The target was a yippee-like protein from Ustilaginaceae.

Target sequence: MSSVSSPASSSSSNWSSIPPSSSCAAPIVSMLDWLPESAPRYVCADCGTHLALQDELISKSFSGRDGKAYLFSSTLNTTLGAKEDRHLLTGIHTVCDLACKGCAKTLGWYYCKAWDSSQKYKEGKSIMEKVNLTKVNAW

Starting minibinder: NNPTYKQKEEFKRRFASLQEEFAELYKKAKEPDKYEIVKAYLRARRKHRALSVADDPEQLKQILEEFDKELQELEKALRELREKAKQ

Folding the sequences together gives this model.
Amino acid sequence: MSSVSSPASSSSSNWSSIPPSSSCAAPIVSMLDWLPESAPRYVCADCGTHLALQDELISKSFSGRDGKAYLFSSTLNTTLGAKEDRHLLTGIHTVCDLACKGCAKTLGWYYCKAWDSSQKYKEGKSIMEKVNLTKVNAW
Amino acid sequence: NNPTYKQKEEFKRRFASLQEEFAELYKKAKEPDKYEIVKAYLRARRKHRALSVADDPEQLKQILEEFDKELQELEKALRELREKAKQ
């Protein structure tokens, strides 16, 4: 990707260009990162913010409140809500709501802690619900 | 408790410095280097996020060990990319 869309600086490090100048040039937009356009990736279905490389997808076999959910090893341009303990079918997990940094939509959740040792593999990973994602191929 | 807190803050500062270097080099990089460096960055970033929410001592210790490893890998990747840019 050329950094032609928005090469603005911010108070925190930004490693990608900012979108073309628009009302989104506010401080929030200047803190967004961009994934390579050459790479298959997931973006926010509502606002197009880059959220994850396809390579970060671990499993499509999860369920969220509104249908299918995908497990990712890491996400980009997301914020975490307050920690909450939730009673899931696999035991108690401490999770944070995961929201899009670009439009504030809740995307899914982040696993902070799994109380059952058999579920520890989820820690540090994020669920994003399929309905909140648009897949962008590299072509 | 106190030494772990100092180490947590040290690694966060180390990551912030690498994040700035990443942003500079990423802007100038070409494929496939651009794709490779963002993967290294995301691995370190994942641990940085995990560190920000961990409060269990056992979990924190493990995260710090993994974060140090990922920071070293990112440092190496950035150094290699910088040397390539000089050619």

All structures and effects on binding described here were computed predictions, not measurements.

## Mutant 1

A16M+A23N+K27P was predicted to be neutral. Binder Pro27 reached target Trp34 and binder Asn23 grazed target Met31, while binder Met16 stayed clear of the interface. The starting design was retained.

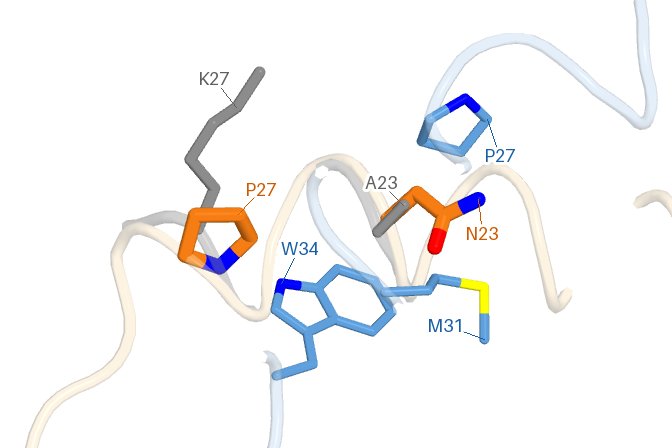
A23N and K27P near target Pro27, Met31 and Trp34, with the old binder overlaid on the new pose (old side chains gray, new ones orange, target residues blue). Each close-up shows one of several predicted models, with close polar atoms joined by dashes; the text follows the consensus of the predictions, so the two can differ.

## Mutant 2

E20K+A23D+Y41W+A50S was predicted to bind more tightly. Binder Ser50 added a hydroxyl that hydrogen-bonded to target Tyr110, which alanine had only brushed. Binder Trp41 lay against target Leu76, whereas tyrosine had skimmed target Asp33. Binder Lys20 and Asp23 made no lasting contact. Either new interaction may have helped, and all four substitutions were carried forward.

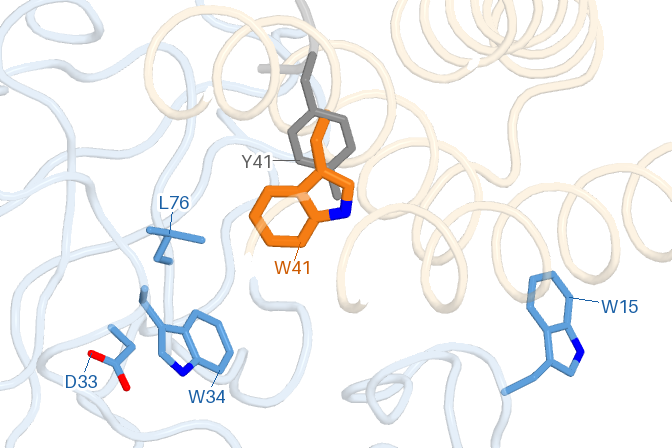
Y41W with target Trp15, Asp33, Trp34 and Leu76.

## Mutant 3

F15W+E31K+V38L+R49E brought a large predicted loss, and the complex could not be modelled reliably. Binder Arg49 had hydrogen-bonded to target Thr75 and Thr78 while resting against Leu80 and Tyr110, and binder Glu31 had bonded to target Ser38. Both charges were reversed, making these plausible causes.

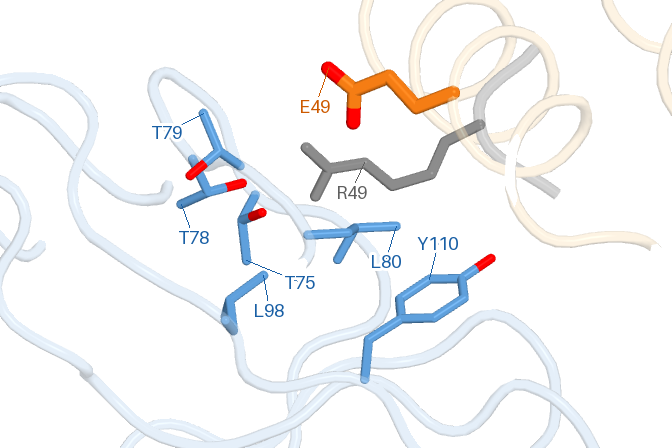
R49E with target Thr75, Thr78, Leu80 and Tyr110.

## Mutant 4

K27P+W41Y+R45G was predicted to improve binding and became the best design so far. Binder Pro27 met target Ile28, and the restored binder Tyr41 left target Leu76 for Val29 and Trp34. Binder Phe22 joined that hydrophobic patch, and binder Asp23 reached target Pro27. Glycine gave up binder Arg45's contacts with target Thr75 and Leu76, but the broader engagement of the first helix apparently outweighed this.

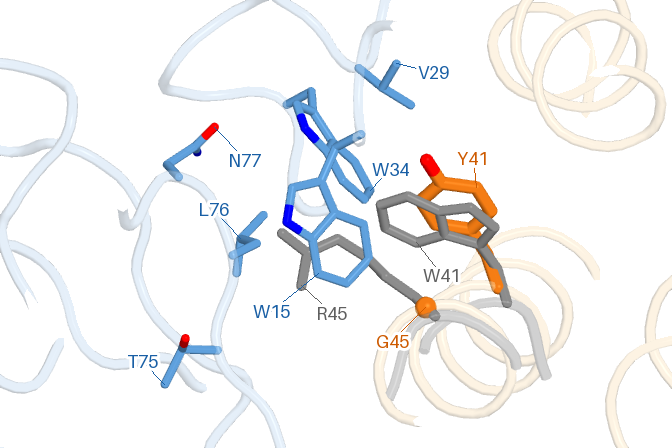
W41Y and R45G with target Val29, Trp34, Thr75 and Leu76.

## Mutant 5

P27M+D55L+D56N+Q59Y was a much poorer predicted binder. Binder Leu55 touched target Lys113 but could not replace aspartate's salt bridge to target Lys83. Binder Tyr59 lost glutamine's hydrogen bonds to target Glu123 and the Cys112 backbone, and binder Met27 left target Ile28. Contacts therefore suffered at both ends of the interface.

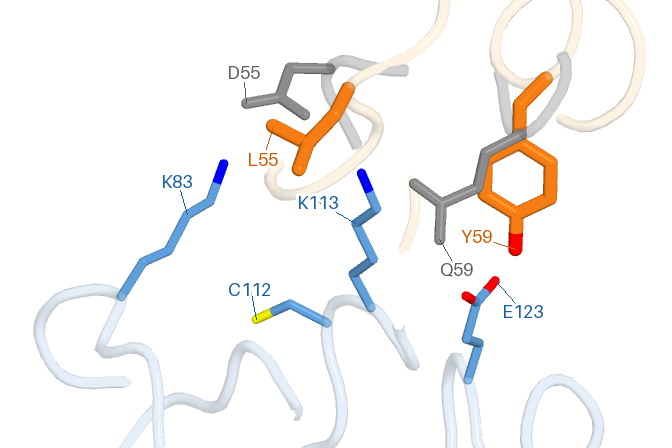
Q59Y and D55L with target Lys83, Cys112, Lys113 and Glu123.

## Mutant 6

D23M+R49Q+Q62R was predicted to bind far more weakly. Binder Gln49 still lay against target Leu80 and Tyr110 and picked up Trp15, but lost the bonds to target Thr75 and Thr78, perhaps because glutamine is shorter than arginine. Binder Met23 lacked the carboxylate that had accepted hydrogen bonds from the backbone of target Ile28 and Val29.

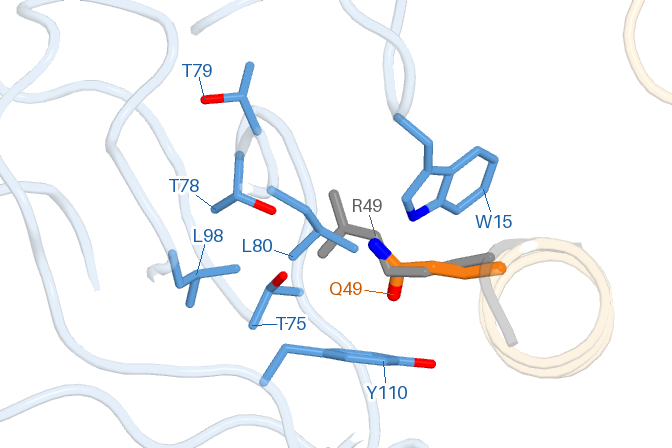
R49Q with target Trp15, Thr75, Thr78, Leu80 and Tyr110.

## Mutant 7

For Y26K+E31F+Y41H, the predicted loss was large, and the binder changed position. Binder Tyr26, in the first helix, had covered target Ile28, Trp34 and Pro36; lysine kept only a hydrogen bond to the Trp34 backbone. Binder His41 left target Val29 and Trp34, and binder Phe31 could not hydrogen-bond to target Ser38. Reduced burial of the hydrophobic patch probably contributed.

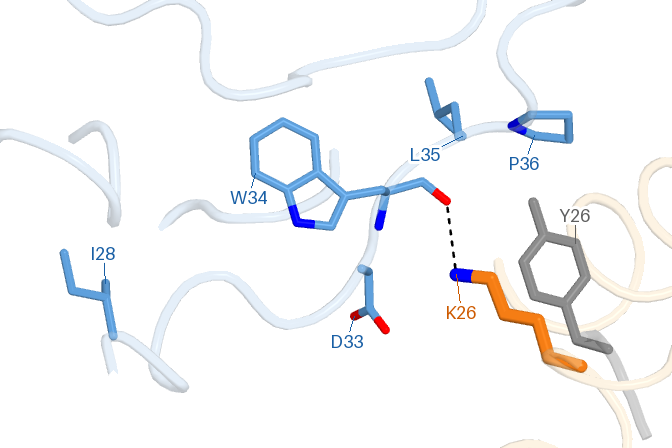
Y26K with target Ile28, Trp34 and Pro36.

## Mutant 8

Y26H+P27F+Y41W+L42F was predicted to impair binding severely. Binder Phe42 extended leucine's contact with target Leu53 to Leu35, Glu56 and Leu76. However, binder His26 only grazed target Trp34, and binder Phe27 and Trp41 lost their partners. Extra contact along the second helix apparently did not make up for loosening the first.

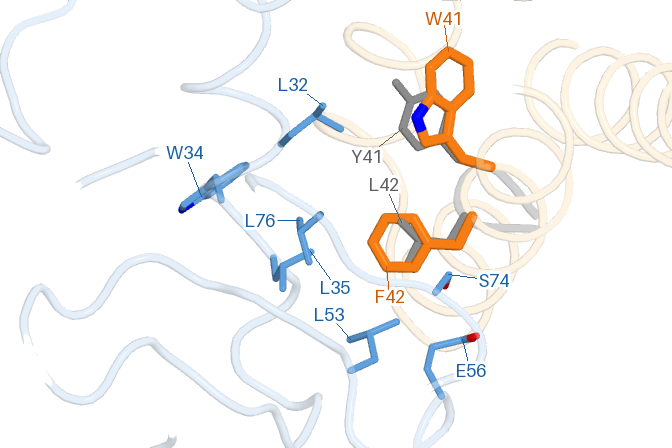
L42F and Y41W with target Trp34, Leu35, Leu53, Glu56 and Leu76.

## Mutant 9

Y26W+R46Q+H48L was a poorer predicted binder, and it sat differently on the target. Binder Trp26 kept target Trp34 but lost Ile28 and Pro36, suggesting that a larger ring was no substitute for tyrosine. Binder Gln46 traded arginine's salt bridge to target Glu56 for a hydrogen bond to the Gly124 backbone, although binder Arg43 took over the bridge. Binder Leu48 made no lasting contact.

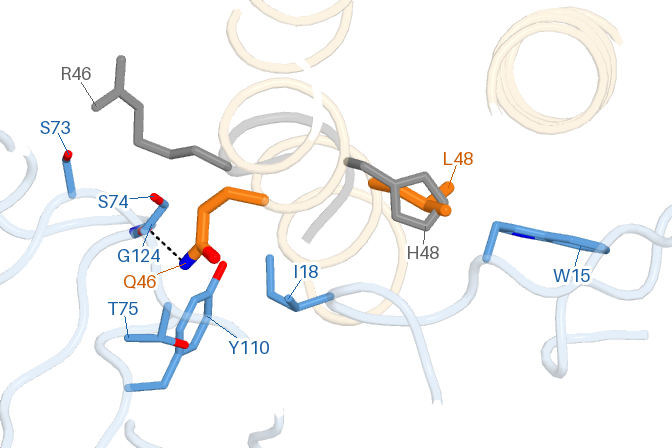
R46Q and H48L with target Ser73, Ser74 and Gly124.

## Mutant 10

E31M+V38I+R49G+S50D was predicted to be strongly deleterious, with no trustworthy binding arrangement. Glycine removed the whole side chain of binder Arg49, and aspartate put a charge where binder Ser50 had bonded to target Tyr110. Methionine was also a poor stand-in for binder Glu31's bond to target Ser38. Any of these could have mattered.

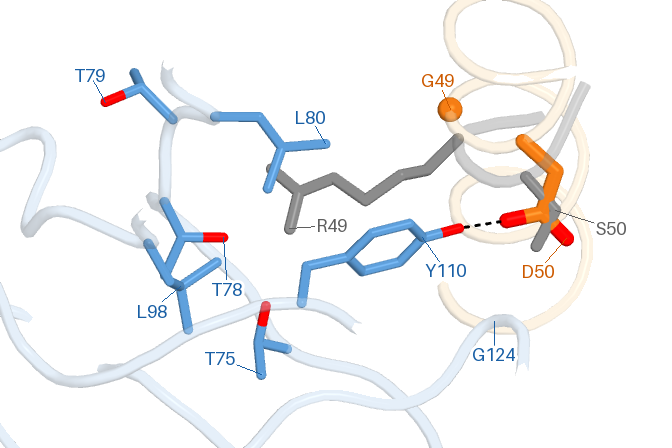
R49G and S50D with target Thr75, Thr78, Leu80 and Tyr110.

## Mutant 11

D23A+H48Y+R49Q was predicted to bind more weakly. Binder Gln49 again lacked the bonds to target Thr75 and Thr78, and binder Ala23 those to the backbone of target Ile28 and Val29. Binder Tyr48 and several other binder residues met target Trp15, which may have softened the loss relative to mutant 6.

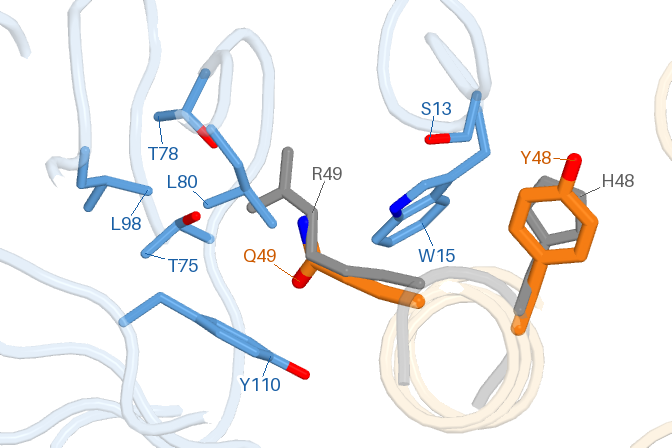
R49Q and H48Y with target Trp15, Thr75, Thr78 and Tyr110.

## Mutant 12

V38F+H48Y+R79K+A85L gave a predicted loss. Only binder Phe38 touched the target, adding Leu35, Leu53 and Leu76 to valine's partners, Trp34 and Pro36. Meanwhile, binder Phe22 lost target Val29 and binder Asp23 lost target Pro27 and Ile28. The bulky ring may have made its contacts at the first helix's expense.

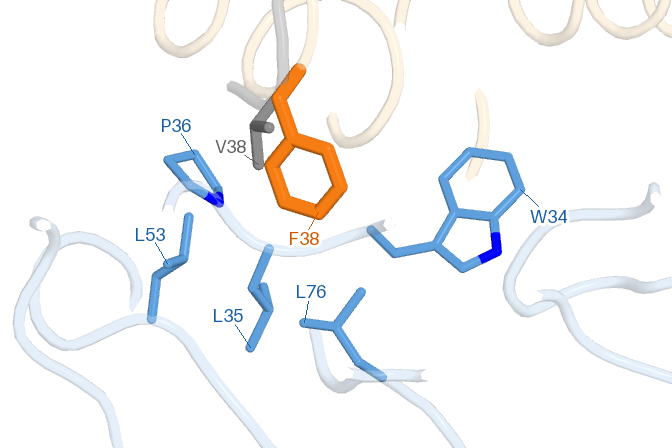
V38F with target Trp34, Leu35, Pro36, Leu53 and Leu76.

## Mutant 13

Q19R+R49H+Q59T was predicted to bind much more weakly, and its placement was uncertain. Binder Gln19 had rested against target Val29. The other two substitutions shortened hydrogen-bonding side chains, so binder His49 might not have reached target Thr75 and Thr78, nor binder Thr59 target Cys112 and Glu123.

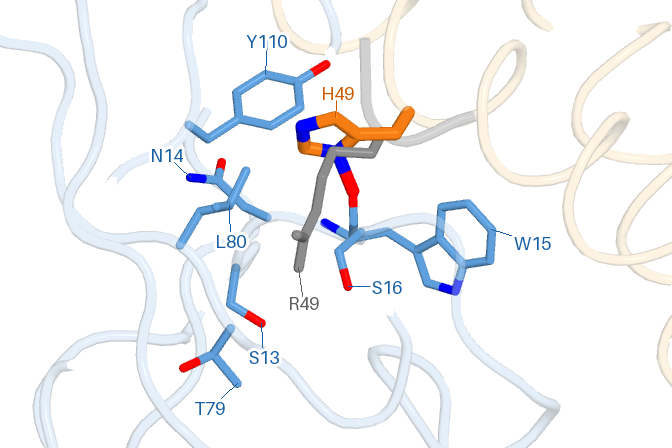
R49H with target Trp15, Thr79, Leu80 and Tyr110.

## Mutant 14

F15W+P27L+Y41K left predicted binding essentially unchanged and was not kept. The binder moved, and its Lys41 formed a salt bridge with target Asp33 in place of tyrosine's contacts with Val29 and Trp34. Binder Leu27 left target Ile28, while binder Glu31 regained target Pro36 and Glu37. The new interactions seemed to balance the lost hydrophobic ones.

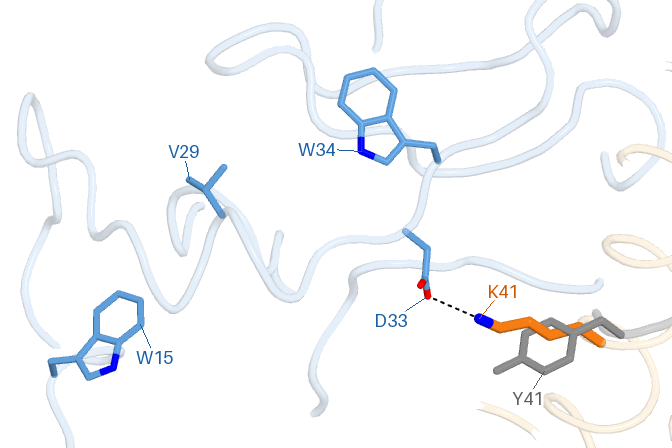
Y41K with target Val29, Asp33 and Trp34.

## Mutant 15

Q19Y+G45K+D56A produced a large predicted loss. Binder Tyr19 left target Val29 and only skimmed Met31, binder Lys45 brushed target Thr75 and Leu76, and binder Ala56 made no lasting contact. The binder settled differently, losing contacts from its Phe22 and Asp23, but these changes did not readily explain so large an effect.

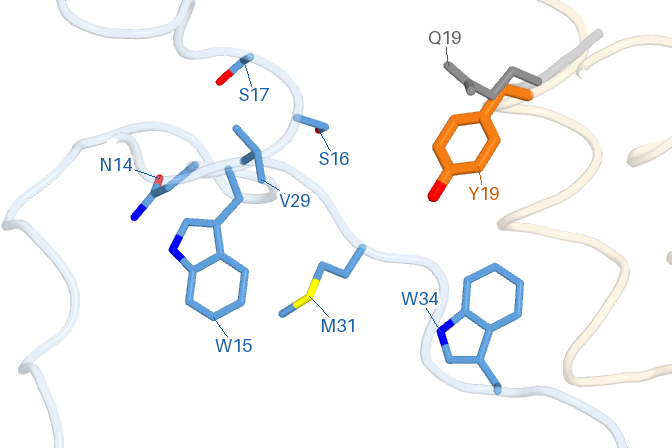
Q19Y with target Val29, Met31 and Trp34.

## Mutant 16

E31L+V38A+L42V+H48F was a far poorer predicted binder, with no dependable model of the complex. Binder Val38 had touched target Trp34 and Pro36, and binder Leu42 target Leu53, so shrinking both may have left gaps. Binder Leu31 also lacked glutamate's ability to hydrogen-bond to target Ser38.

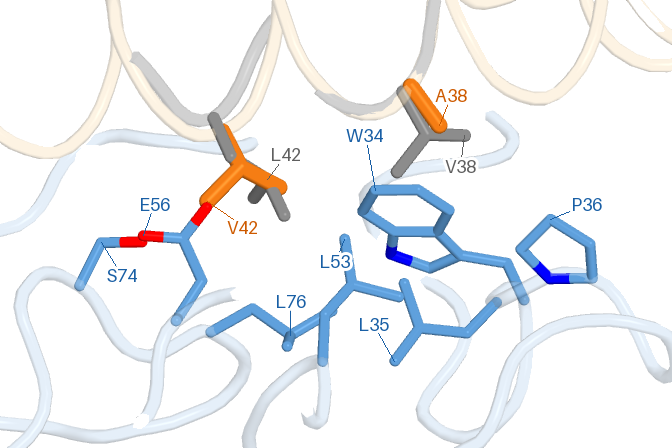
L42V and V38A overlaid on the earlier design's pose, with target Trp34, Pro36 and Leu53.

## Mutant 17

D23H+G45Q+R46A was predicted to be neutral and was not adopted. Binder His23 exchanged aspartate's backbone bonds for a hydrogen bond to target Asp33. Binder Ala46 gave up arginine's links to target Glu56 and Ser73, while binder Gln45 grazed target Thr75 and Leu76. Neither Asp23 nor Arg46 of the binder therefore appeared indispensable.

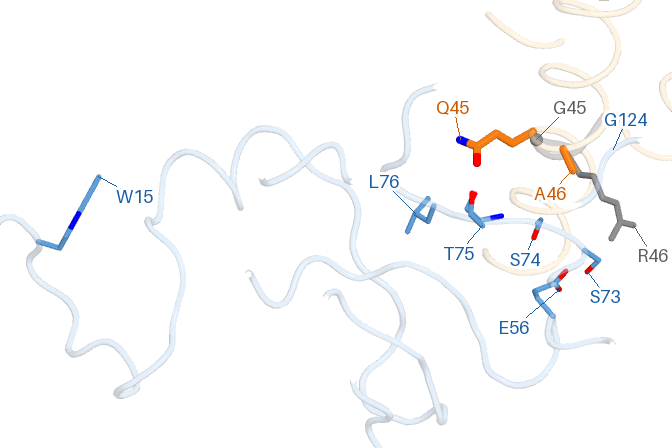
R46A and G45Q with target Glu56, Ser73, Ser74, Thr75 and Leu76.

## Mutant 18

Q19F+V38F+G45L was predicted to impair binding. Binder Phe19 moved from target Val29 to Trp34, and binder Leu45 only brushed target Leu76. Binder Phe38 made the same broad contacts as in mutant 12. The binder was displaced, and its Phe22 and Asp23 again lost contacts, consistent with crowding by the larger ring.

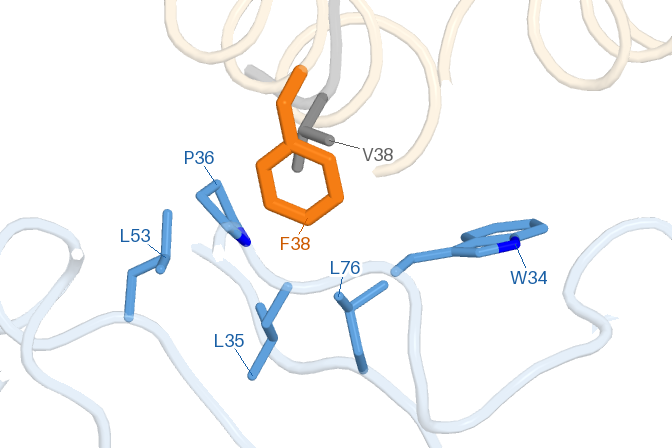
V38F with target Trp34, Leu35, Pro36, Leu53 and Leu76.

## What the predictions favored

Mutant 4 was the best design overall, with a confidently modelled interface and tighter predicted binding than the start. It carried E20K+A23D+K27P+R45G+A50S.

Final sequence: NNPTYKQKEEFKRRFASLQKEFDELYPKAKEPDKYEIVKAYLRAGRKHRSLSVADDPEQLKQILEEFDKELQELEKALRELREKAKQ

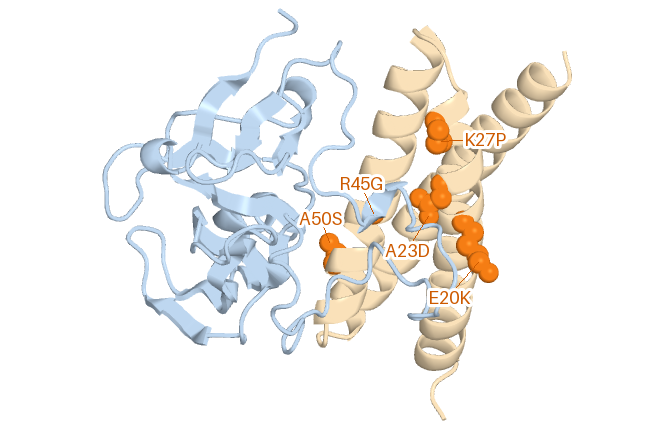
The final complex, with the target pale blue, the binder pale orange and the side chains that differ from the start as orange spheres.

Substitutions always came in groups, so preferences at single positions were inferences. The clearest was for binder Arg49, long enough to lie across target Leu80 and Tyr110 while hydrogen-bonding to Thr75 and Thr78. Every mutant that replaced it was a poorer predicted binder.

On the hydrophobic patch of target Ile28, Val29, Trp34 and Pro36, the predictions favored binder Tyr26 and a compact Val38, supported by Phe22 and Gln19. Binder Leu42 and Tyr35 covered target Leu53. Polar side chains held the edges: binder Glu31 with target Ser38, binder Ser50 with target Tyr110, binder Asp55 with target Lys83, and binder Gln59 with target Cys112 and Glu123.

Binder positions 23, 27, 41, 45 and 46 tolerated some alternatives, including histidine at 23 and lysine at 41, both of which engaged target Asp33. The predictions argued against replacing binder Arg49, Tyr26 or Glu31, stripping the polar contacts from binder positions 55 and 59, and adding bulk at 19 or 38, where larger rings accompanied a loosened first helix.